# Designing a minibinder against a Thiohalocapsa Crp/Fnr regulator

The target is a Crp/Fnr family transcriptional regulator from Thiohalocapsa. Its site combines a hydrophobic helical surface, charged edges and the C-terminal tail.

Target sequence: MSIDAAISQCPVFQGVPLTRARALLAGGQQRTIATGEILIDEGLPNEHLHLVLSGRLRVMLPINESRFRTVHLADLEMGALTGEYSAFDQRPASARVSAVETTVLLSQRAHAFTAALDQDPETAKHVYRNLLELLIERLRATDAEAEVIIPV

Starting binder, 94 residues: SRFIRFLRLLKRLFYFLIRRMVDDNLEEVLNVALAYHDVRDLYRRARHGGEVSDEDVEEAIRRVFRNSGNERFAEIVMEFAEKHDFDVFFFFPR

Predicted starting complex, target first:
């Protein structure tokens, strides 16, 4: 699958012309990772964001001292972007991301991505709005009283 | 507790900023949303037997105000503080 096809499917680039989205990913490295290979691990620094070109990644919480079974959070396929919030929050990864089949990625340094956004404010507004809308939906979905005892 | 009160304040600020979302402040709104997400994640871990320290809360606060040199964003936060009668230095420590 081509990089252009993956960009076209990516919600983060919704409303962004293809040429501008390519510019945000310029200098990115195409990588192939094998089944079982860990791309991002819980509690470790993450300095890259990754666009899935083909294959499948799994986002999950691994077993540790206080967690005795894995917790599946999401699967990511062609057009999915992961690690993207690392560019903004500079926090260690909150989940593990690993390949569940042979997966081809375009990997971009978080710093390069934000530098490119700074150079193109018009594109940046679309990307920020798209990221915000995705995060807002996640927060609203998990903001139920059972998970957070905080009135609106 | 101080942590729960901070969560409530941050949630109110988050929804206040969403209503005032414009092209000029999207990155700042994203930073607040991410900080709210992070503090909620810390709270969830505390509820399920994890530990949350005052240092963890302070770090989340500092993250909210990273890159707070945006004058428009500062004005929005000051307006929020005035409407909700809270200390703005909680967001801009000096």
């Amino acid at each position: 699958m081509s990089i252009d096809a993956a960009i076209s499917q990516c919600p983060v680039f919704q409303g962004v012309p293809l040429t501008r989205a390519r510019a945000l990913l310029a200098g990115g490295q195409q990588r192939t990772i094998a089944t079982g290979e860990i791309l991002i691990d819980e509690g470790l620094p993450n300095e890259h964001l990754h666009l899935v070109l083909s294959g499948r990644l799994r986002v999950m919480l691994p077993i540790n001292e206080s967690r005795f079974r894995t917790v599946h959070l999401a699967d990511l396929e062609m057009g999915a972007l992961t690690g993207e919030y690392s560019a903004f929050d500079q926090r260690p990864a909150s989940a593990r991301v690993s390949a569940v089949e042979t997966t081809v990625l375009l990997s971009q340094r978080a710093h390069a991505f934000t530098a490119a956004l700074d150079q193109d404010p018009e594109t940046a507004k679309h990307v920020y709005r798209n990221l915000l809308e995705l995060l807002i939906e996640r927060l609203r979905a998990t903001d139920a009283e059972a998970e957070v005892i905080i009135p609106v | 507790s101080r942590f729960i009160r901070f969560l409530r304040l941050l949630k109110r600020l988050f929804y206040f900023l969403i209503r005032r979302m414009v092209d000029d402040n999207l990155e700042e709104v994203l930073n607040v949303a991410l900080a709210y997400h992070d503090v909620r994640d810390l709270y969830r871990r505390a509820r399920h037997g994890g530990e949350v320290s005052d240092e963890d809360v302070e770090e989340a606060i500092r993250r909210v105000f990273r890159n707070s040199g945006n004058e428009r964003f500062a004005e929005i936060v000051m307006e929020f503080a005035e409407k909700h009668d809270f200390d703005v230095f909680f967001f801009f420590p000096r």

All structures and binding effects here, however plausible, are computed rather than measured. Among the residues named below, those numbered 85 or higher belong to the target, and the rest to the binder.

## Variant 1

Problem: Binder E27 lies against target Y128, near the similarly charged D118. H37 touches L139, and E79 has no stable contact. Is E27R+H37Q+E79R predicted to strengthen or weaken the complex?

Solution: It strengthens the modelled complex and becomes the running best. R27 forms a salt bridge with D118, Q37 keeps L139, and R79 stays unengaged. Turning repulsion into attraction plausibly helps.

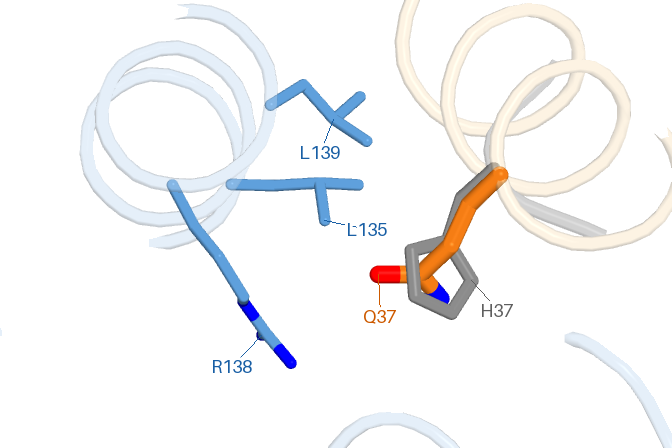
H37Q beside target L135, R138 and L139, with the old side chain gray, the new orange and target residues blue. In every panel, a dashed line is a polar contact in that particular model; the text counts only contacts that most of the models share.

## Variant 2

Problem: F14 rests on I136 and L139, V29 on L132, and Q37 on L139. Is F14W+V29F+Q37F predicted to be the better binder?

Solution: No, it is predicted to be far worse, with no reliable placement on the target. The larger side chains may overcrowd an already occupied surface.

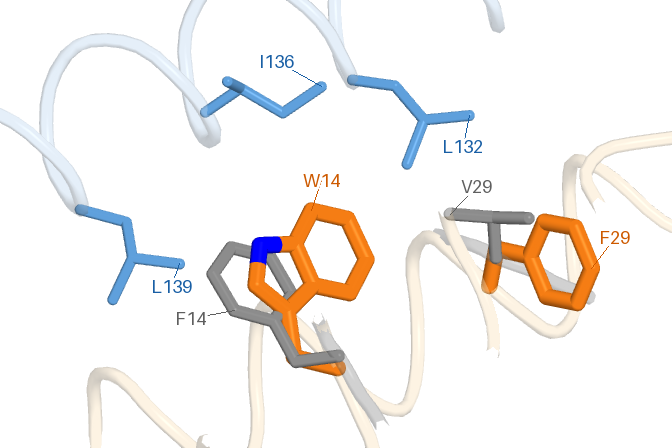
F14W+V29F beside target L132, I136 and L139.

## Variant 3

Problem: K11 grazes D143 and the tail, and N31 grazes F88. R40 hydrogen-bonds to T142 and the L139 backbone and pairs with D143. True or false: K11M+N31F+R40Q strengthens predicted binding?

Solution: True, predicted binding improves, and this becomes the running best. The binder shifts, losing its L7 and F14 contacts. M11 meets A146 and V148, F31 lies against F88, and Q40 hydrogen-bonds to all three of R40's partners. New nonpolar packing may outweigh the lost salt bridge.

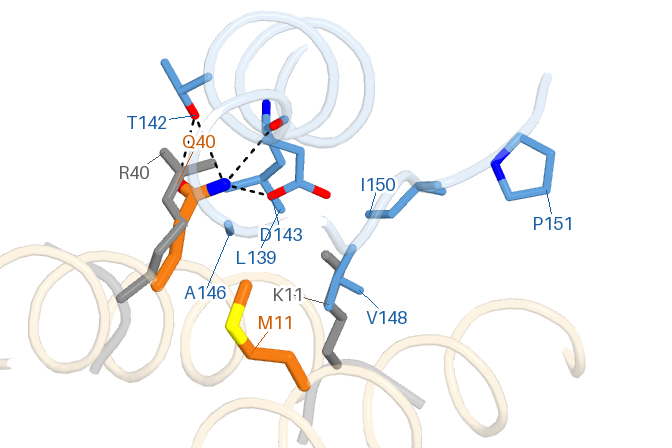
R40Q+K11M beside target L139, T142, D143, A146 and V148.

## Variant 4

Problem: In helix 2, L26 touches K125 and R129, Y36 hydrogen-bonds to D143, and D38 forms a salt bridge with R91. With L26Y+Y36F+D38F, is the binder expected to become less sticky?

Solution: Yes, much less sticky in the prediction. Y26 adds Y128 and F38 leans on R91, but F36 retains only L139. Losing the tyrosine hydroxyl's bond, along with Q40's bond to the target backbone, may contribute.

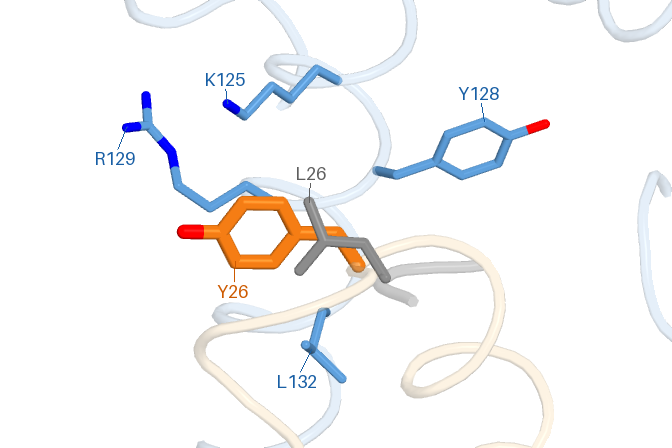
L26Y beside target K125, Y128 and R129.

## Variant 5

Problem: D23, in a loop, pairs with R129. L34 nestles against Y85, D89 and L135, and Y43 touches A146. Does D23E+L34E+Y43F gain or lose predicted affinity against the running best?

Solution: It loses a great deal of predicted affinity, and no convincing complex emerges. A likely culprit is E34, which would put a negative charge in a mostly nonpolar spot beside acidic D89.

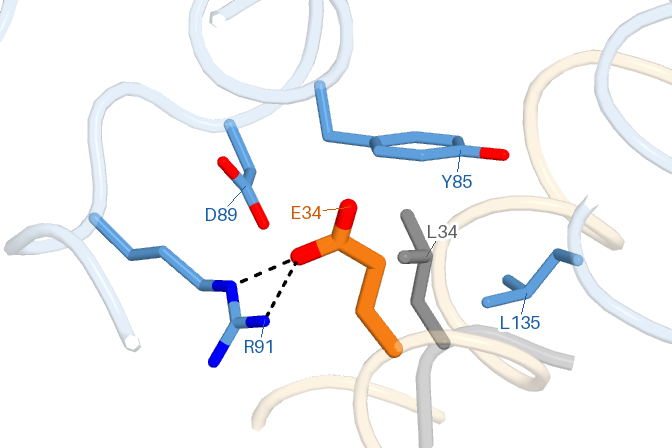
L34E beside target Y85, D89 and L135.

## Variant 6

Problem: R8 forms a salt bridge with E147, R27 rests on Y128, and Q37 touches L139. Does R8S+R27H+Q37D strengthen or weaken the modelled complex?

Solution: It greatly weakens the modelled complex, leaving the binder's position uncertain. Serine cannot keep the salt bridge, and aspartate may be costly to bury against leucine.

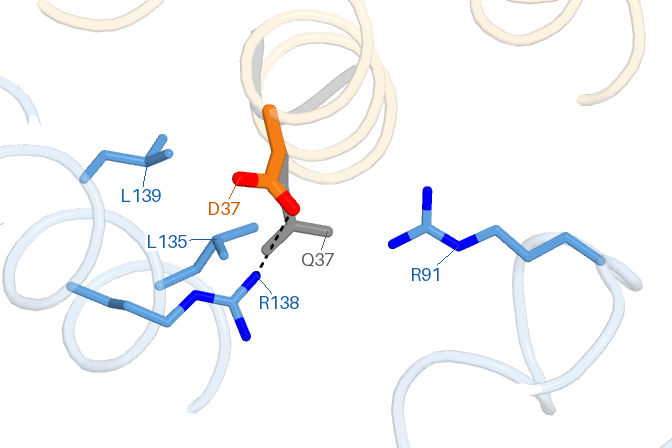
Q37D beside target L135, R138 and L139.

## Variant 7

Problem: Y15, in helix 1, touches I150 and P151. D38 pairs with R91, and R44 brushes T142. Is Y15W+D38M+R44Q predicted to be the better binder?

Solution: Yes, it is predicted better and becomes the running best. W15 spans I136, R140 and I150 and hydrogen-bonds to D143. M38 lies along R91, and Q44 reaches A146. Tryptophan's broad ring and NH donor seem suited to joining the target's helix and tail, though any of these replacements may contribute.

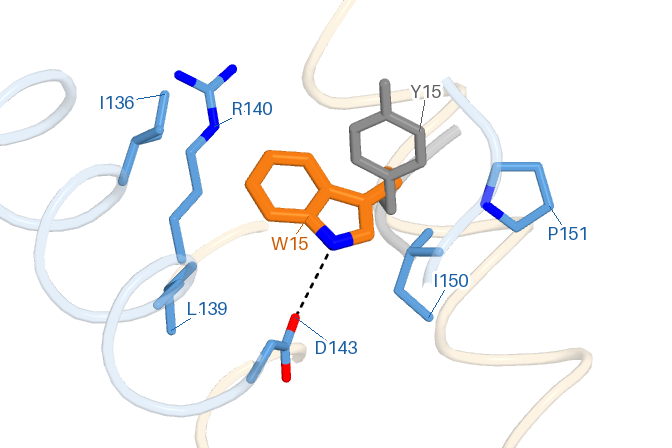
Y15W beside target I136, R140, D143 and I150.

## Variant 8

Problem: I4 has no lasting contact, V22 skims R129, and Y43 rests on V148. True or false: I4E+V22M+Y43R strengthens predicted binding?

Solution: False; predicted binding gets far weaker. M22 reaches L132 while M21 loses it, and neither E4 nor R43 engages the target. Removing the aromatic ring from V148 may loosen the hold on the tail.

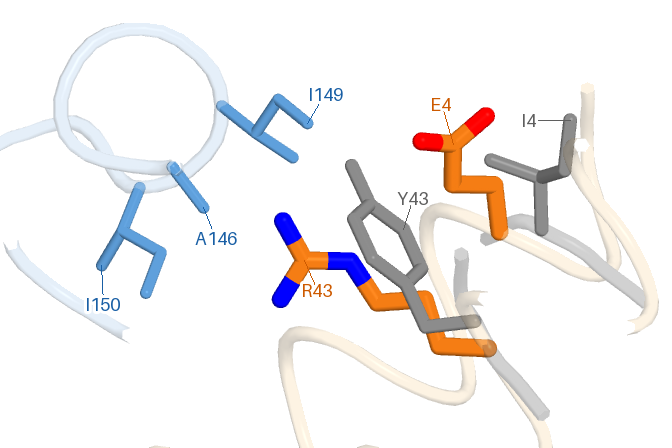
Y43R+I4E beside target A146, I149 and I150, with the old binder laid onto the new pose.

## Variant 9

Problem: R12 touches P151, M21 touches L132, and R72 has no regular target partner. With R12K+M21Y+R72E, is the binder expected to become less sticky?

Solution: No, it is predicted to be about equally sticky, and the running best stays. None of the new side chains holds a contact, and I18's packing and D23's salt bridge also disappear. These interactions appear dispensable here.

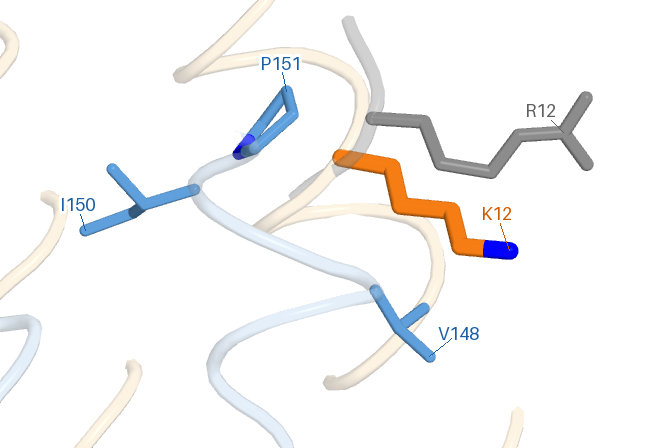
R12K beside target V148, I150 and P151.

## Variant 10

Problem: R12 meets P151, Y43 meets V148, and L26, early in helix 2, lies against K125 and R129. Does R12K+L26P+Y43R gain or lose predicted affinity?

Solution: It loses predicted affinity heavily. The binder shifts, P26 touches Y128 and R129, K12 disengages, and R43 only skims D143 and E145. Proline, lacking a backbone NH, may disturb the helix, compounding the loss of Y43's packing.

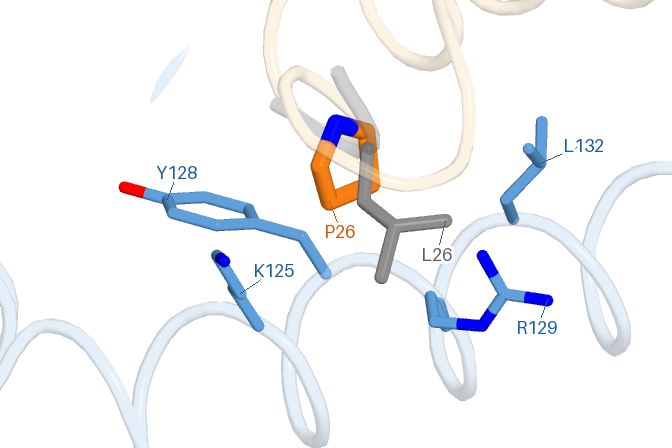
L26P beside target K125, Y128 and R129.

## Variant 11

Problem: R12 and L26 start from those same contacts, while F65, in helix 3, has no stable one. Does R12K+L26P+F65L strengthen or weaken the modelled complex?

Solution: It weakens the modelled complex. P26 touches K125 and Y128, K12 grazes I149, and L65 stays unengaged. Since variant 9 tolerates R12K, suspicion falls on proline or on L65 altering the binder's fold. The milder loss than in variant 10 fits a cost for Y43R.

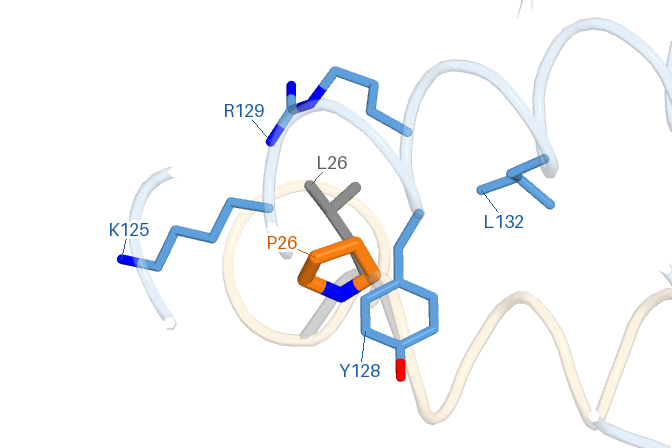
L26P beside target K125, Y128, R129 and L132.

## Variant 12

Problem: R12 and Y43 touch the tail at P151 and V148, while D41 has no consistent contact. Is R12K+D41E+Y43R predicted to be the better binder?

Solution: No, it is predicted far worse, without a trustworthy bound structure. Y43R again accompanies a large loss, suggesting that the tyrosine matters, although it is not tested alone.

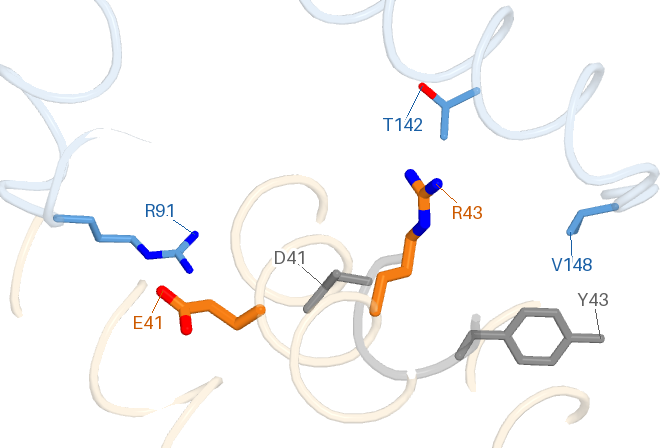
Y43R+D41E beside target R91, T142 and V148, with the variant laid onto the earlier design's pose.

## Variant 13

Problem: I18 rests on I136, D23 pairs with R129, and Q44 touches A146. True or false: I18V+D23F+Q44V strengthens predicted binding?

Solution: False; predicted binding gets much weaker, and the binder finds no dependable position. Variant 9 tolerates losing the I18 and D23 contacts, so those losses alone explain little. Phenylalanine may disrupt the loop, or valine, a modest helix former, may unsettle the helices.

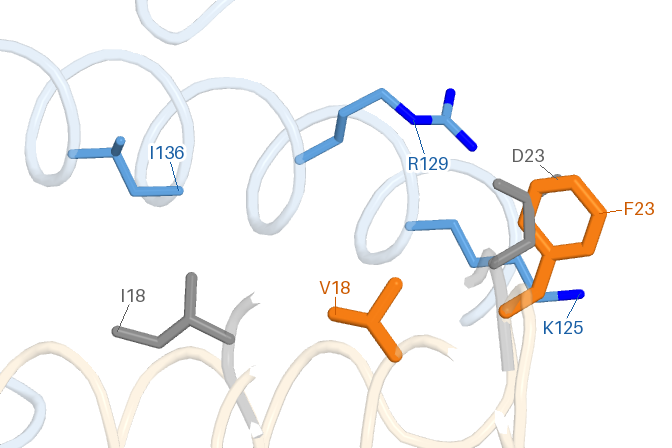
D23F+I18V beside target K125, R129 and I136.

## Variant 14

Problem: Along helix 2, R27 meets Y128, A33 meets L135, and M38 meets R91. With R27A+A33F+M38Q, is the binder expected to become less sticky?

Solution: Yes, far less sticky in the prediction, which yields no credible complex. Alanine lets the helix approach L135 closely, so a bulky ring there could wedge the proteins apart.

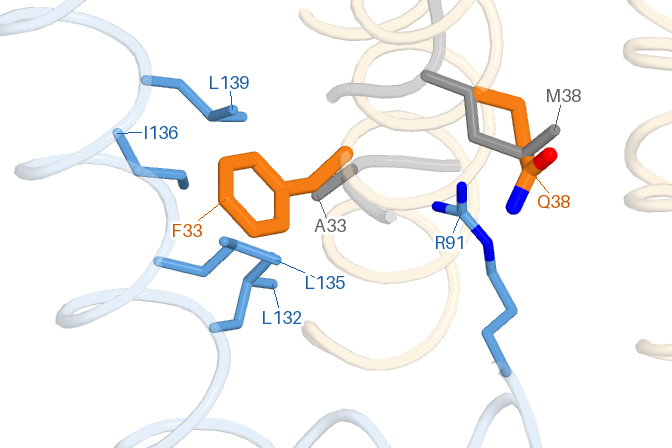
A33F+M38Q beside target R91, L132 and L135, with the variant laid onto the earlier design's pose.

## Variant 15

Problem: M21 touches L132. Y36 and Q40 both lie against L139 and hydrogen-bond to D143, and Q40 also bonds to the L139 backbone. Does M21Y+Y36F+Q40S gain or lose predicted affinity?

Solution: It loses predicted affinity. Y21 disengages, F36 only brushes L139, and S40 keeps just the D143 bond. The missing tyrosine hydroxyl and serine's short reach probably thin this polar network.

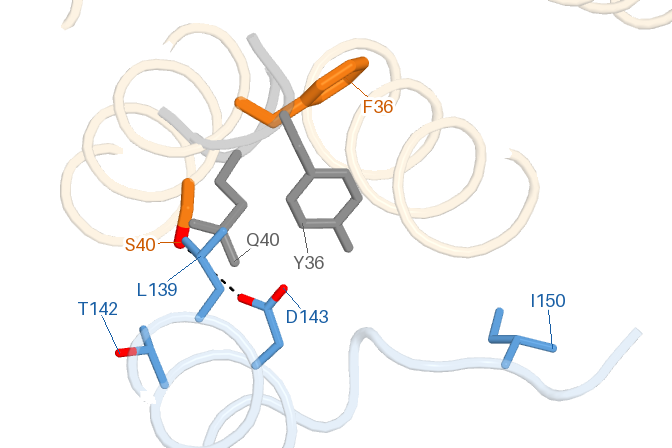
Q40S+Y36F beside target L139, T142 and D143.

## What this target wants

The overall best is variant 7, predicted to be far better than the start, with a confidently modelled interface. It carries E27R+H37Q+E79R, K11M+N31F+R40Q and Y15W+D38M+R44Q.

Final sequence: SRFIRFLRLLMRLFWFLIRRMVDDNLREVLFVALAYQMVQDLYQRARHGGEVSDEDVEEAIRRVFRNSGNERFAEIVMRFAEKHDFDVFFFFPR

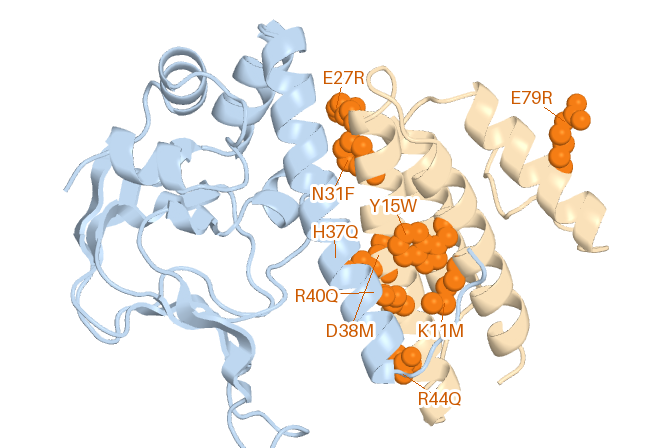
The final complex, with the target pale blue, the binder pale orange and side chains that differ from the start as orange spheres.

Because the replacements come in groups, preferences at single positions are inferences. The predictions favor a nonpolar face on binder helix 2, with V29, L30, A33 and L34 covering the target's leucines, F31 against F88, and L26 and M38 along basic side chains.

They also favor neutral hydrogen-bond donors with enough reach, W15, Y36 and Q40, around target D143. Toward the tail, they favor packing by M11, Q44 and an aromatic Y43.

The predictions disfavor bulky rings at binder positions 29 and 33, acidic side chains at 27, 34 and 37, proline at 26, phenylalanine at 23 or 36, and arginine at 43.